A tryptophan on a helix is the most distinctive residue at this site on the target, a cyclase. Beside it lie a glutamate and a patch of loops and strands, and the binder facing them is a nanobody.

Target sequence: MSLETNKELIRRFYTEIDAGNIDALDELVDENYLDHSPAPFPGLEASGREGLKQEFRLFWEATPGTHRIEDQVAEGDKVVTRLLCSGTHTGDLPGIPATGNRMEMTATVIHRIENGRIAEKWSDKDVLAMLQQLGVIPAATR

Starting nanobody: EVQLVESGGGVVQPGGSLRLSCVASRITVEDYDMAWYRQTPGNQRDWLATITDGGKTYYADSVKGRFTVSRDNAKNTVYLQMNSLRPEDTALYYCRDVDDDYWGQGTLVTVSS

In silico complex, binder last:
């Protein structure tokens, strides 16, 4: 309802997934959740809330780490969160065997809140930096 | 600058064991993610095992159950215990400070009959 309550919902969302409590998403995320920027990995077939849970299970297993909130802004039914995502690549991602590399990736995520739950997401992530740190794409050189 | 010095490599028969050591200077191994890699000629370095600053350990599937990473903080040393060695484990083994991307010079392990 309030802008601060919406921000608190998003903070709890990241706290729960960083703790590995993926089933907490049943309380936090709408069943028909829509992600406009889904992860492009084969095998992530489920949609909605179940699709989000499947995605986070993959990353929890492959790149354990955290989502540090750098900033939040809220207006209307939306919360914008600026994140520093970090982890260690110690499990396989599809097409990318574990490298042992540390990775950090910035992200800006817009969540729409409806009926006290996360209903919709748009995100921009620095995937190039992530792929460079994992050695999938060469780092920029001069 | 950080220095990592590996030792403990040698020649061993299949099924044998070796313990590799990595002594660090200019960093405290307890404060960093430390890892072991290996490399055969003409190939990229393969990640084997990590011990995190919190003491949690991770292993590549190829060595899980045979290799154990550990550390002795008083000696500022990271270990790789290698058991049930196979000829395909023959490689140059490197210790790495993952956070700062420093590598040792490597220690050679040869598994042959």
């Amino acid at each position: 309802m309030s802008l601060e309550t919406n921000k608190e919902l998003i903070r709890r969302f990241y706290t729960e997934i960083d703790a590995g409590n993926i089933d907490a998403l049943d309380e936090l995320v709408d069943e028909n959740y829509l992600d406009h920027s889904p992860a492009p990995f084969p095998g992530l077939e489920a949609s909605g809330r179940e699709g989000l849970k499947q995605e986070f299970r993959l990353f929890w297993e492959a790149t354990p780490g955290t989502h540090r909130i750098e900033d939040q802004v809220a207006e209307g039914d939306k919360v914008v969160t600026r994140l520093l995502c970090s982890g260690t690549h110690t499990g396989d991602l599809p097409g990318i065997p574990a490298t042992g590399n540390r990775m950090e990736m910035t992200a800006t995520v817009i969540h729409r809140i409806e009926n006290g739950r996360i209903a919709e997401k748009w995100s921009d992530k620095d995937v190039l930096a992530m792929l460079q740190q994992l050695g999938v794409i060469p780092a920029a050189t001069r | 600058e950080v220095q990592l010095v590996e030792s403990g490599g040698g020649v061993v028969q299949p099924g044998g064991s070796l313990r590799l050591s990595c002594v660090a200077s200019r960093i405290t191994v307890e404060d960093y993610d430390m890892a072991w890699y290996r490399q055969t000629p003409g190939n990229q370095r393969d990640w084997l095992a990590t011990i995190t600053d919190g003491g949690k350990t991770y292993y590549a599937d190829s060595v899980k159950g045979r290799f154990t990473v550990s550390r002795d903080n008083a000696k500022n040393t990271v270990y790789l215990q290698m058991n049930s060695l196979r000829p395909e484990d023959t490689a140059l083994y490197y210790c790495r400070d993952v956070d700062d991307d420093y590598w040792g010079q490597g220690t050679l392990v040869t598994v042959s009959s």

Whether a mutation strengthens binding, weakens it or leaves it alone is decided by computation, and the structures are likewise modelled rather than measured. Numbering runs sequentially along each chain and follows no antibody scheme.

At the start, the nanobody's framework W47 rests against target T90, A98, T99 and G100, while its Y37 hydrogen-bonds to the backbone of T99. CDR2 lies by target P64 and T90, and CDR3 meets N101 and R102. Each trial mutates the parent, meaning the best design so far.

## Trial 1: T52->L

The binder's T52, in CDR2, makes no consistent contact with the target. With leucine there, the nanobody is expected to be a stronger binder. L52 settles against target T88, probably because the longer, nonpolar side chain spans a gap that threonine cannot. This variant becomes the parent.

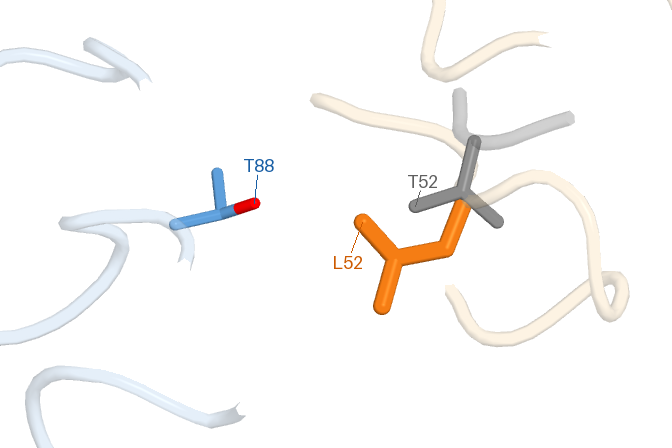
T52->L beside target T88, with the old side chain in gray, the new one in orange and target residues in blue. Each close-up shows one of several predicted models, with close polar atoms joined by dashes; the text counts only contacts that most of the models share.

## Trial 2: R96->S

In CDR3, R96 hydrogen-bonds to target N101. Swapping it for serine is predicted to diminish binding sharply. The variant has no reliable docked arrangement, so its contacts cannot be read, but serine is plausibly too short to replace arginine's bond. R96 stays.

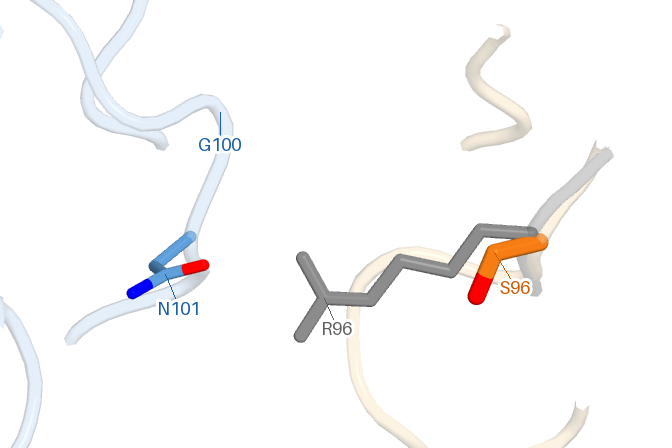
R96->S near target G100 and N101, with the variant overlaid on the parent's pose.

## Trial 3: Y58->L

The CDR2 residue Y58 lies against target P64 and T90. The leucine variant is expected to be a much weaker binder, and the model cannot place it with confidence. Flat rings often sit well against proline, and a branched side chain may fit this surface poorly. The parent keeps its tyrosine.

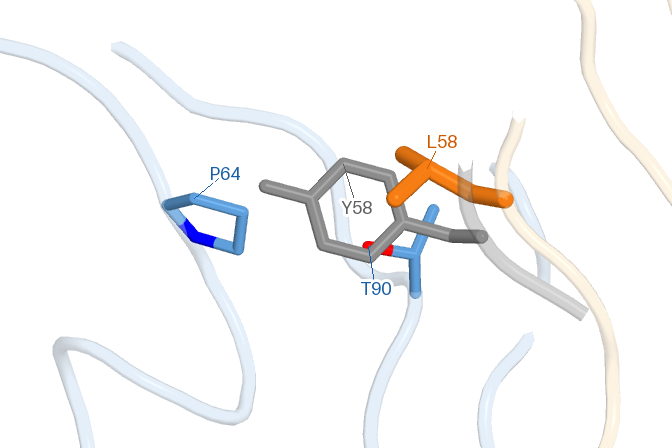
Y58->L with target P64 and T90.

## Trial 4: V98->A

V98 in CDR3 leans on target R102. Trimming it to alanine leaves predicted binding about the same. A98 only grazes target G100 and R102, which suggests that valine's packing contributes little. With nothing gained, V98 is retained.

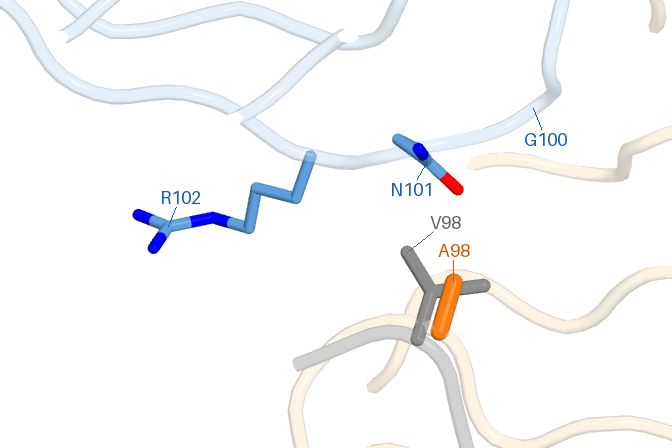
V98->A with target G100, N101 and R102.

## Trial 5: T50->I and L52->I

In CDR2, T50 just brushes target T90, and L52 sits against T88. Making both isoleucine is predicted to preserve binding. I50 lightly touches target T88, T90 and G100, I52 has only a faint contact with T88, and the binder's V98 shifts from R102 to N101. Small gains and losses may cancel, and neither mutation is kept.

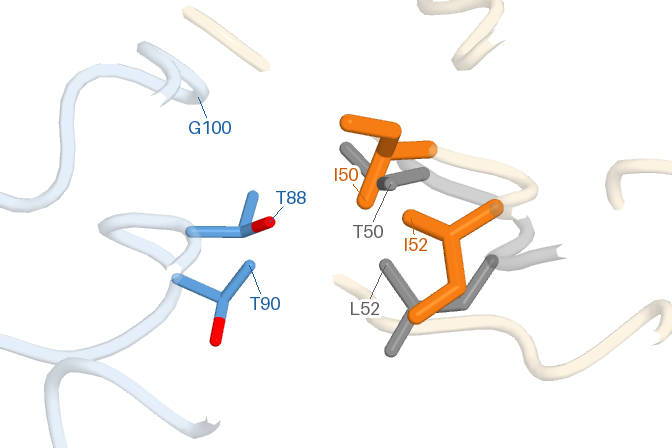
T50->I and L52->I with target T88, T90 and G100.

## Trial 6: R96->Q

Glutamine now replaces the binder's R96, the hydrogen-bond partner of target N101. A far weaker binder is expected, and no dependable pose emerges. Glutamine can donate hydrogen bonds, so polarity alone seems insufficient, and arginine's reach or charge may be needed. The mutation is dropped.

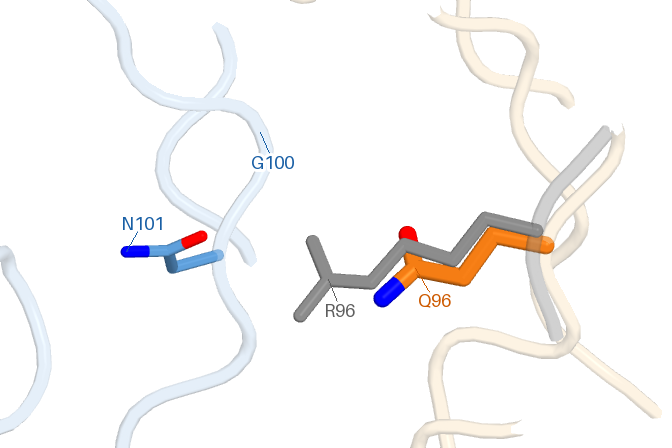
R96->Q with target G100 and N101.

## Trial 7: R96->E

This mutation reverses the charge of R96, which in the parent bonds to target N101. It is predicted to diminish binding. E96 finds no lasting partner, although the binder's L52 picks up target P64. Losing the N101 bond is the likely cost, but the contacts do not explain why glutamate fares less badly than serine or glutamine. The parent is unchanged.

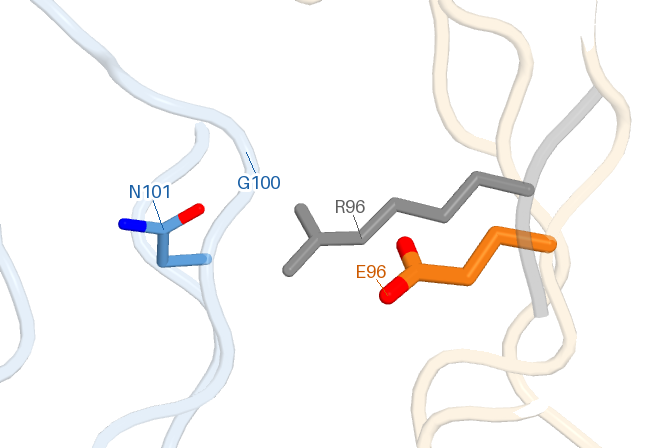
R96->E with target G100 and N101.

## Trial 8: K56->R and Y58->R

K56 in CDR2 only skims the target's tryptophan, W60, while Y58 covers P64 and T90. Two arginines in their place are predicted to boost binding.

R56 lies against W60. R58 hydrogen-bonds to the backbone of target W60 and E61, forms a salt bridge with E61 and still packs against T90, while the binder's L52 now reaches P64. Arginine's flat, charged tip suits both aromatic and acidic neighbors, so engaging the helix probably helps, though neither mutation can be credited alone. Both enter the parent.

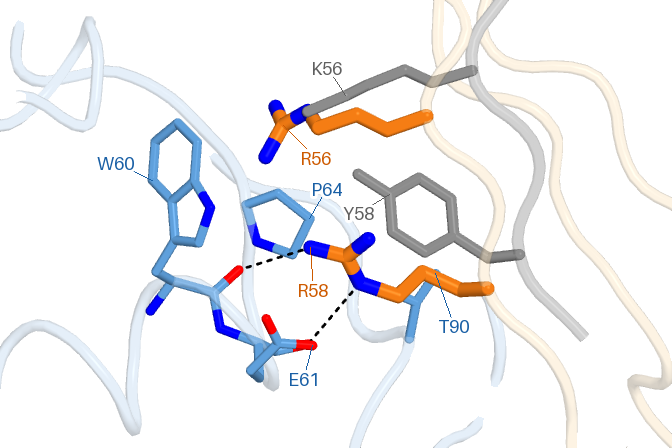
Y58->R and K56->R with target W60, E61, P64 and T90.

## Trial 9: T50->D and R58->I

The binder's T50 now rests on target T90, as does R58, which also bonds to W60 and E61. With aspartate and isoleucine substituted, the nanobody is expected to be a much weaker binder, and its placement is uncertain. Isoleucine cannot make arginine's polar bonds, and aspartate may bury an unpaired charge. Either could be responsible, and both are discarded.

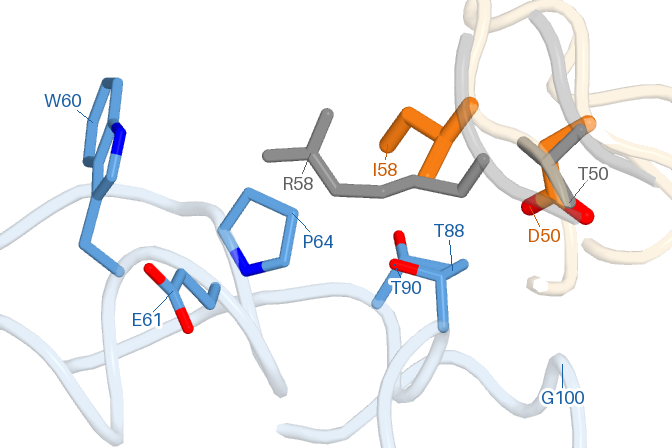
R58->I and T50->D with target W60, E61, P64, T88, T90 and G100.

## Trial 10: R58->F

Phenylalanine replaces R58, which holds the salt bridge to target E61, two backbone hydrogen bonds and a contact with T90. The swap is predicted to boost binding.

F58 spreads across target E61, P64 and T90, and the binder's R56 takes over both the E61 salt bridge and the bond to the W60 backbone. The likely advantage is a division of labor, with the ring covering the surface and the neighboring arginine supplying the polar bonds. F58 is carried forward.

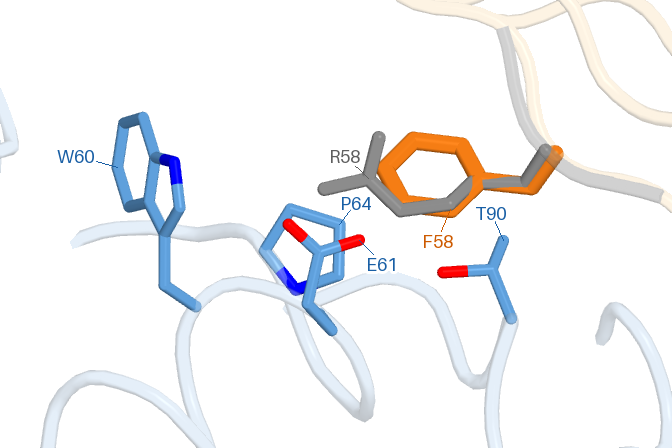
R58->F with target W60, E61, P64 and T90.

## Trial 11: F58->Y and D99->S

F58 contacts target E61, P64 and T90, and D99 in CDR3 forms a salt bridge with target R102. Mutating the pair is predicted to diminish binding greatly.

Y58 keeps P64 and T90 but not E61, and S99 hardly reaches R102. The binder's R56 also loses its hydrogen bond and salt bridge. Tyrosine's hydroxyl may disturb that arginine, though this trial cannot separate the two mutations. Neither is adopted.

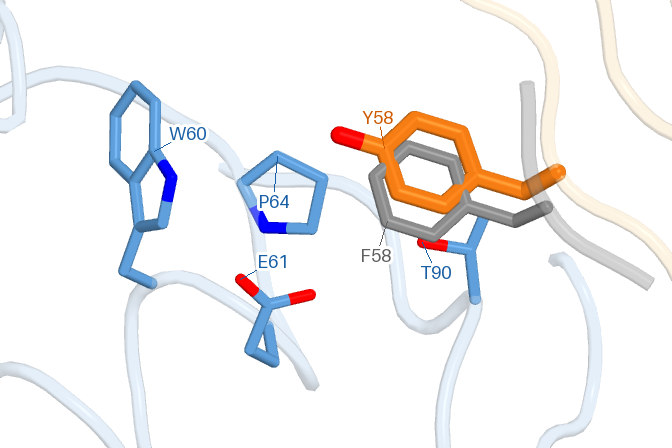
F58->Y with target W60, E61, P64 and T90.

## Trial 12: V98->E

Glutamate replaces the binder's V98, which rests against target R102. The result is expected to be a far weaker binder. E98 forms no salt bridge with R102, merely brushing it, G100 and N101, and the binder's L52 loses T88. Since alanine is tolerated, the trouble is probably added length or an unpaired charge rather than lost packing. V98 remains.

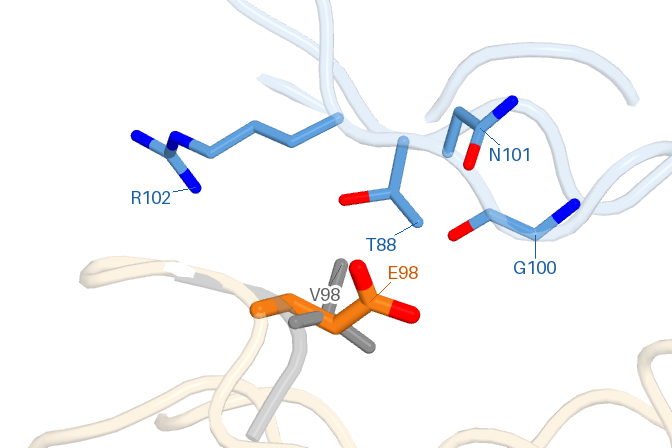
V98->E with target T88, G100, N101 and R102.

## Trial 13: R56->K and D99->S

R56 packs against target W60, bonds to its backbone and pairs with E61, while D99 pairs with target R102. Lysine and serine in their place are predicted to diminish binding steeply.

K56 scarcely touches W60, and S99 has no stable contact. Elsewhere on the binder, L52 loses P64, F58 loses E61 and V98 gains N101. Lysine keeps the charge but lacks arginine's flat tip, which may loosen CDR2, although serine could share the blame. The parent stands.

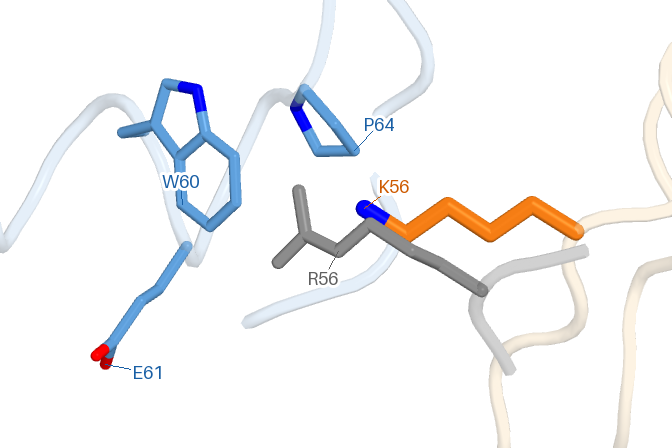
R56->K with target W60, E61 and P64.

## Trial 14: F58->A

Alanine removes the ring that F58 lays across target E61, P64 and T90. This variant is expected to be a weaker binder. Only the T90 contact survives, so the lost coverage probably matters. The penalty is milder than leucine's in an earlier parent, hinting that shape counts as well as size. F58 is kept.

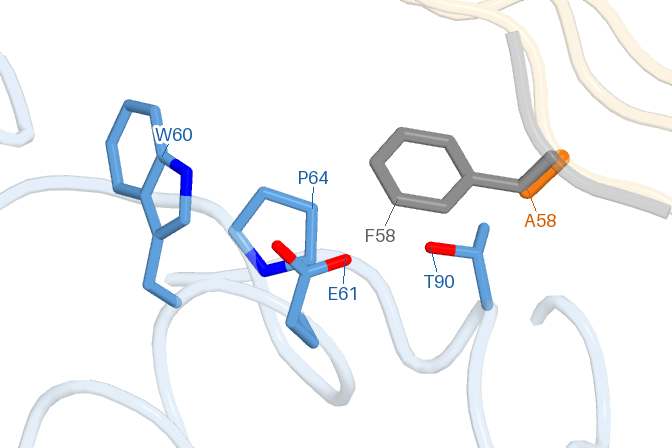
F58->A with target W60, E61, P64 and T90.

## Trial 15: D99->G

Glycine replaces D99, the binder's salt-bridge partner for target R102. Predicted binding is essentially unchanged, and the parent is retained. G99 barely meets R102, so the bridge appears dispensable. That points toward the CDR2 mutations as the cause in trials 11 and 13, though serine is never tested alone and may behave differently from glycine.

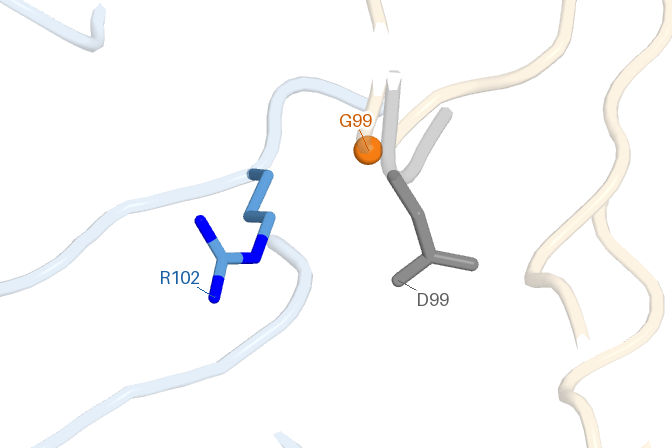
D99->G with target R102.

## The resulting design

The best design comes from trial 10 and differs from the start by T52->L, K56->R and Y58->F, all in CDR2. It is expected to be a much stronger binder than the starting nanobody, and its interface is modelled with confidence.

Final sequence: EVQLVESGGGVVQPGGSLRLSCVASRITVEDYDMAWYRQTPGNQRDWLATILDGGRTFYADSVKGRFTVSRDNAKNTVYLQMNSLRPEDTALYYCRDVDDDYWGQGTLVTVSS

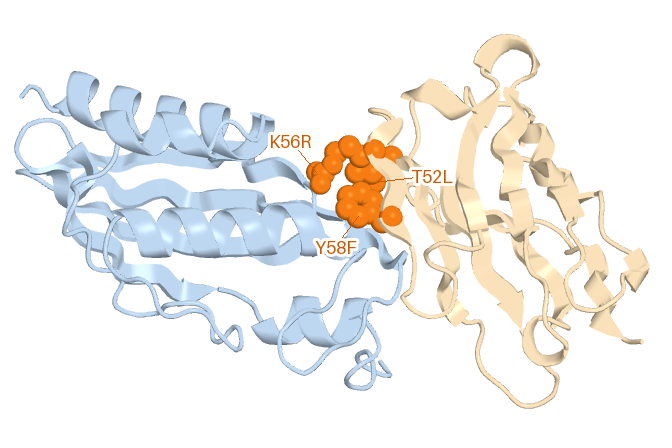
The whole final complex, with the target in pale blue, the binder in pale orange and side chains that differ from the start as orange spheres.

## What this target wants

In CDR2, the predictions favor a nonpolar side chain such as leucine at binder position 52, against target P64 and T88. They favor arginine at 56 to engage target W60 and E61, and phenylalanine at 58 to cover E61, P64 and T90. In CDR3, they favor arginine at 96 for its bond to target N101. The binder's D33, Y37 and W47 also contact the target in the final model, but no trial tests them.

Binder positions 98 and 99 are more forgiving, accepting alanine and glycine respectively. The predictions argue against serine, glutamine or glutamate at 96, leucine or alanine at 58, and glutamate at 98, even with target R102 close by. Aspartate at 50, isoleucine at 58, lysine at 56, a return to tyrosine at 58 and serine at 99 also deserve caution, though each fares badly only as part of a pair.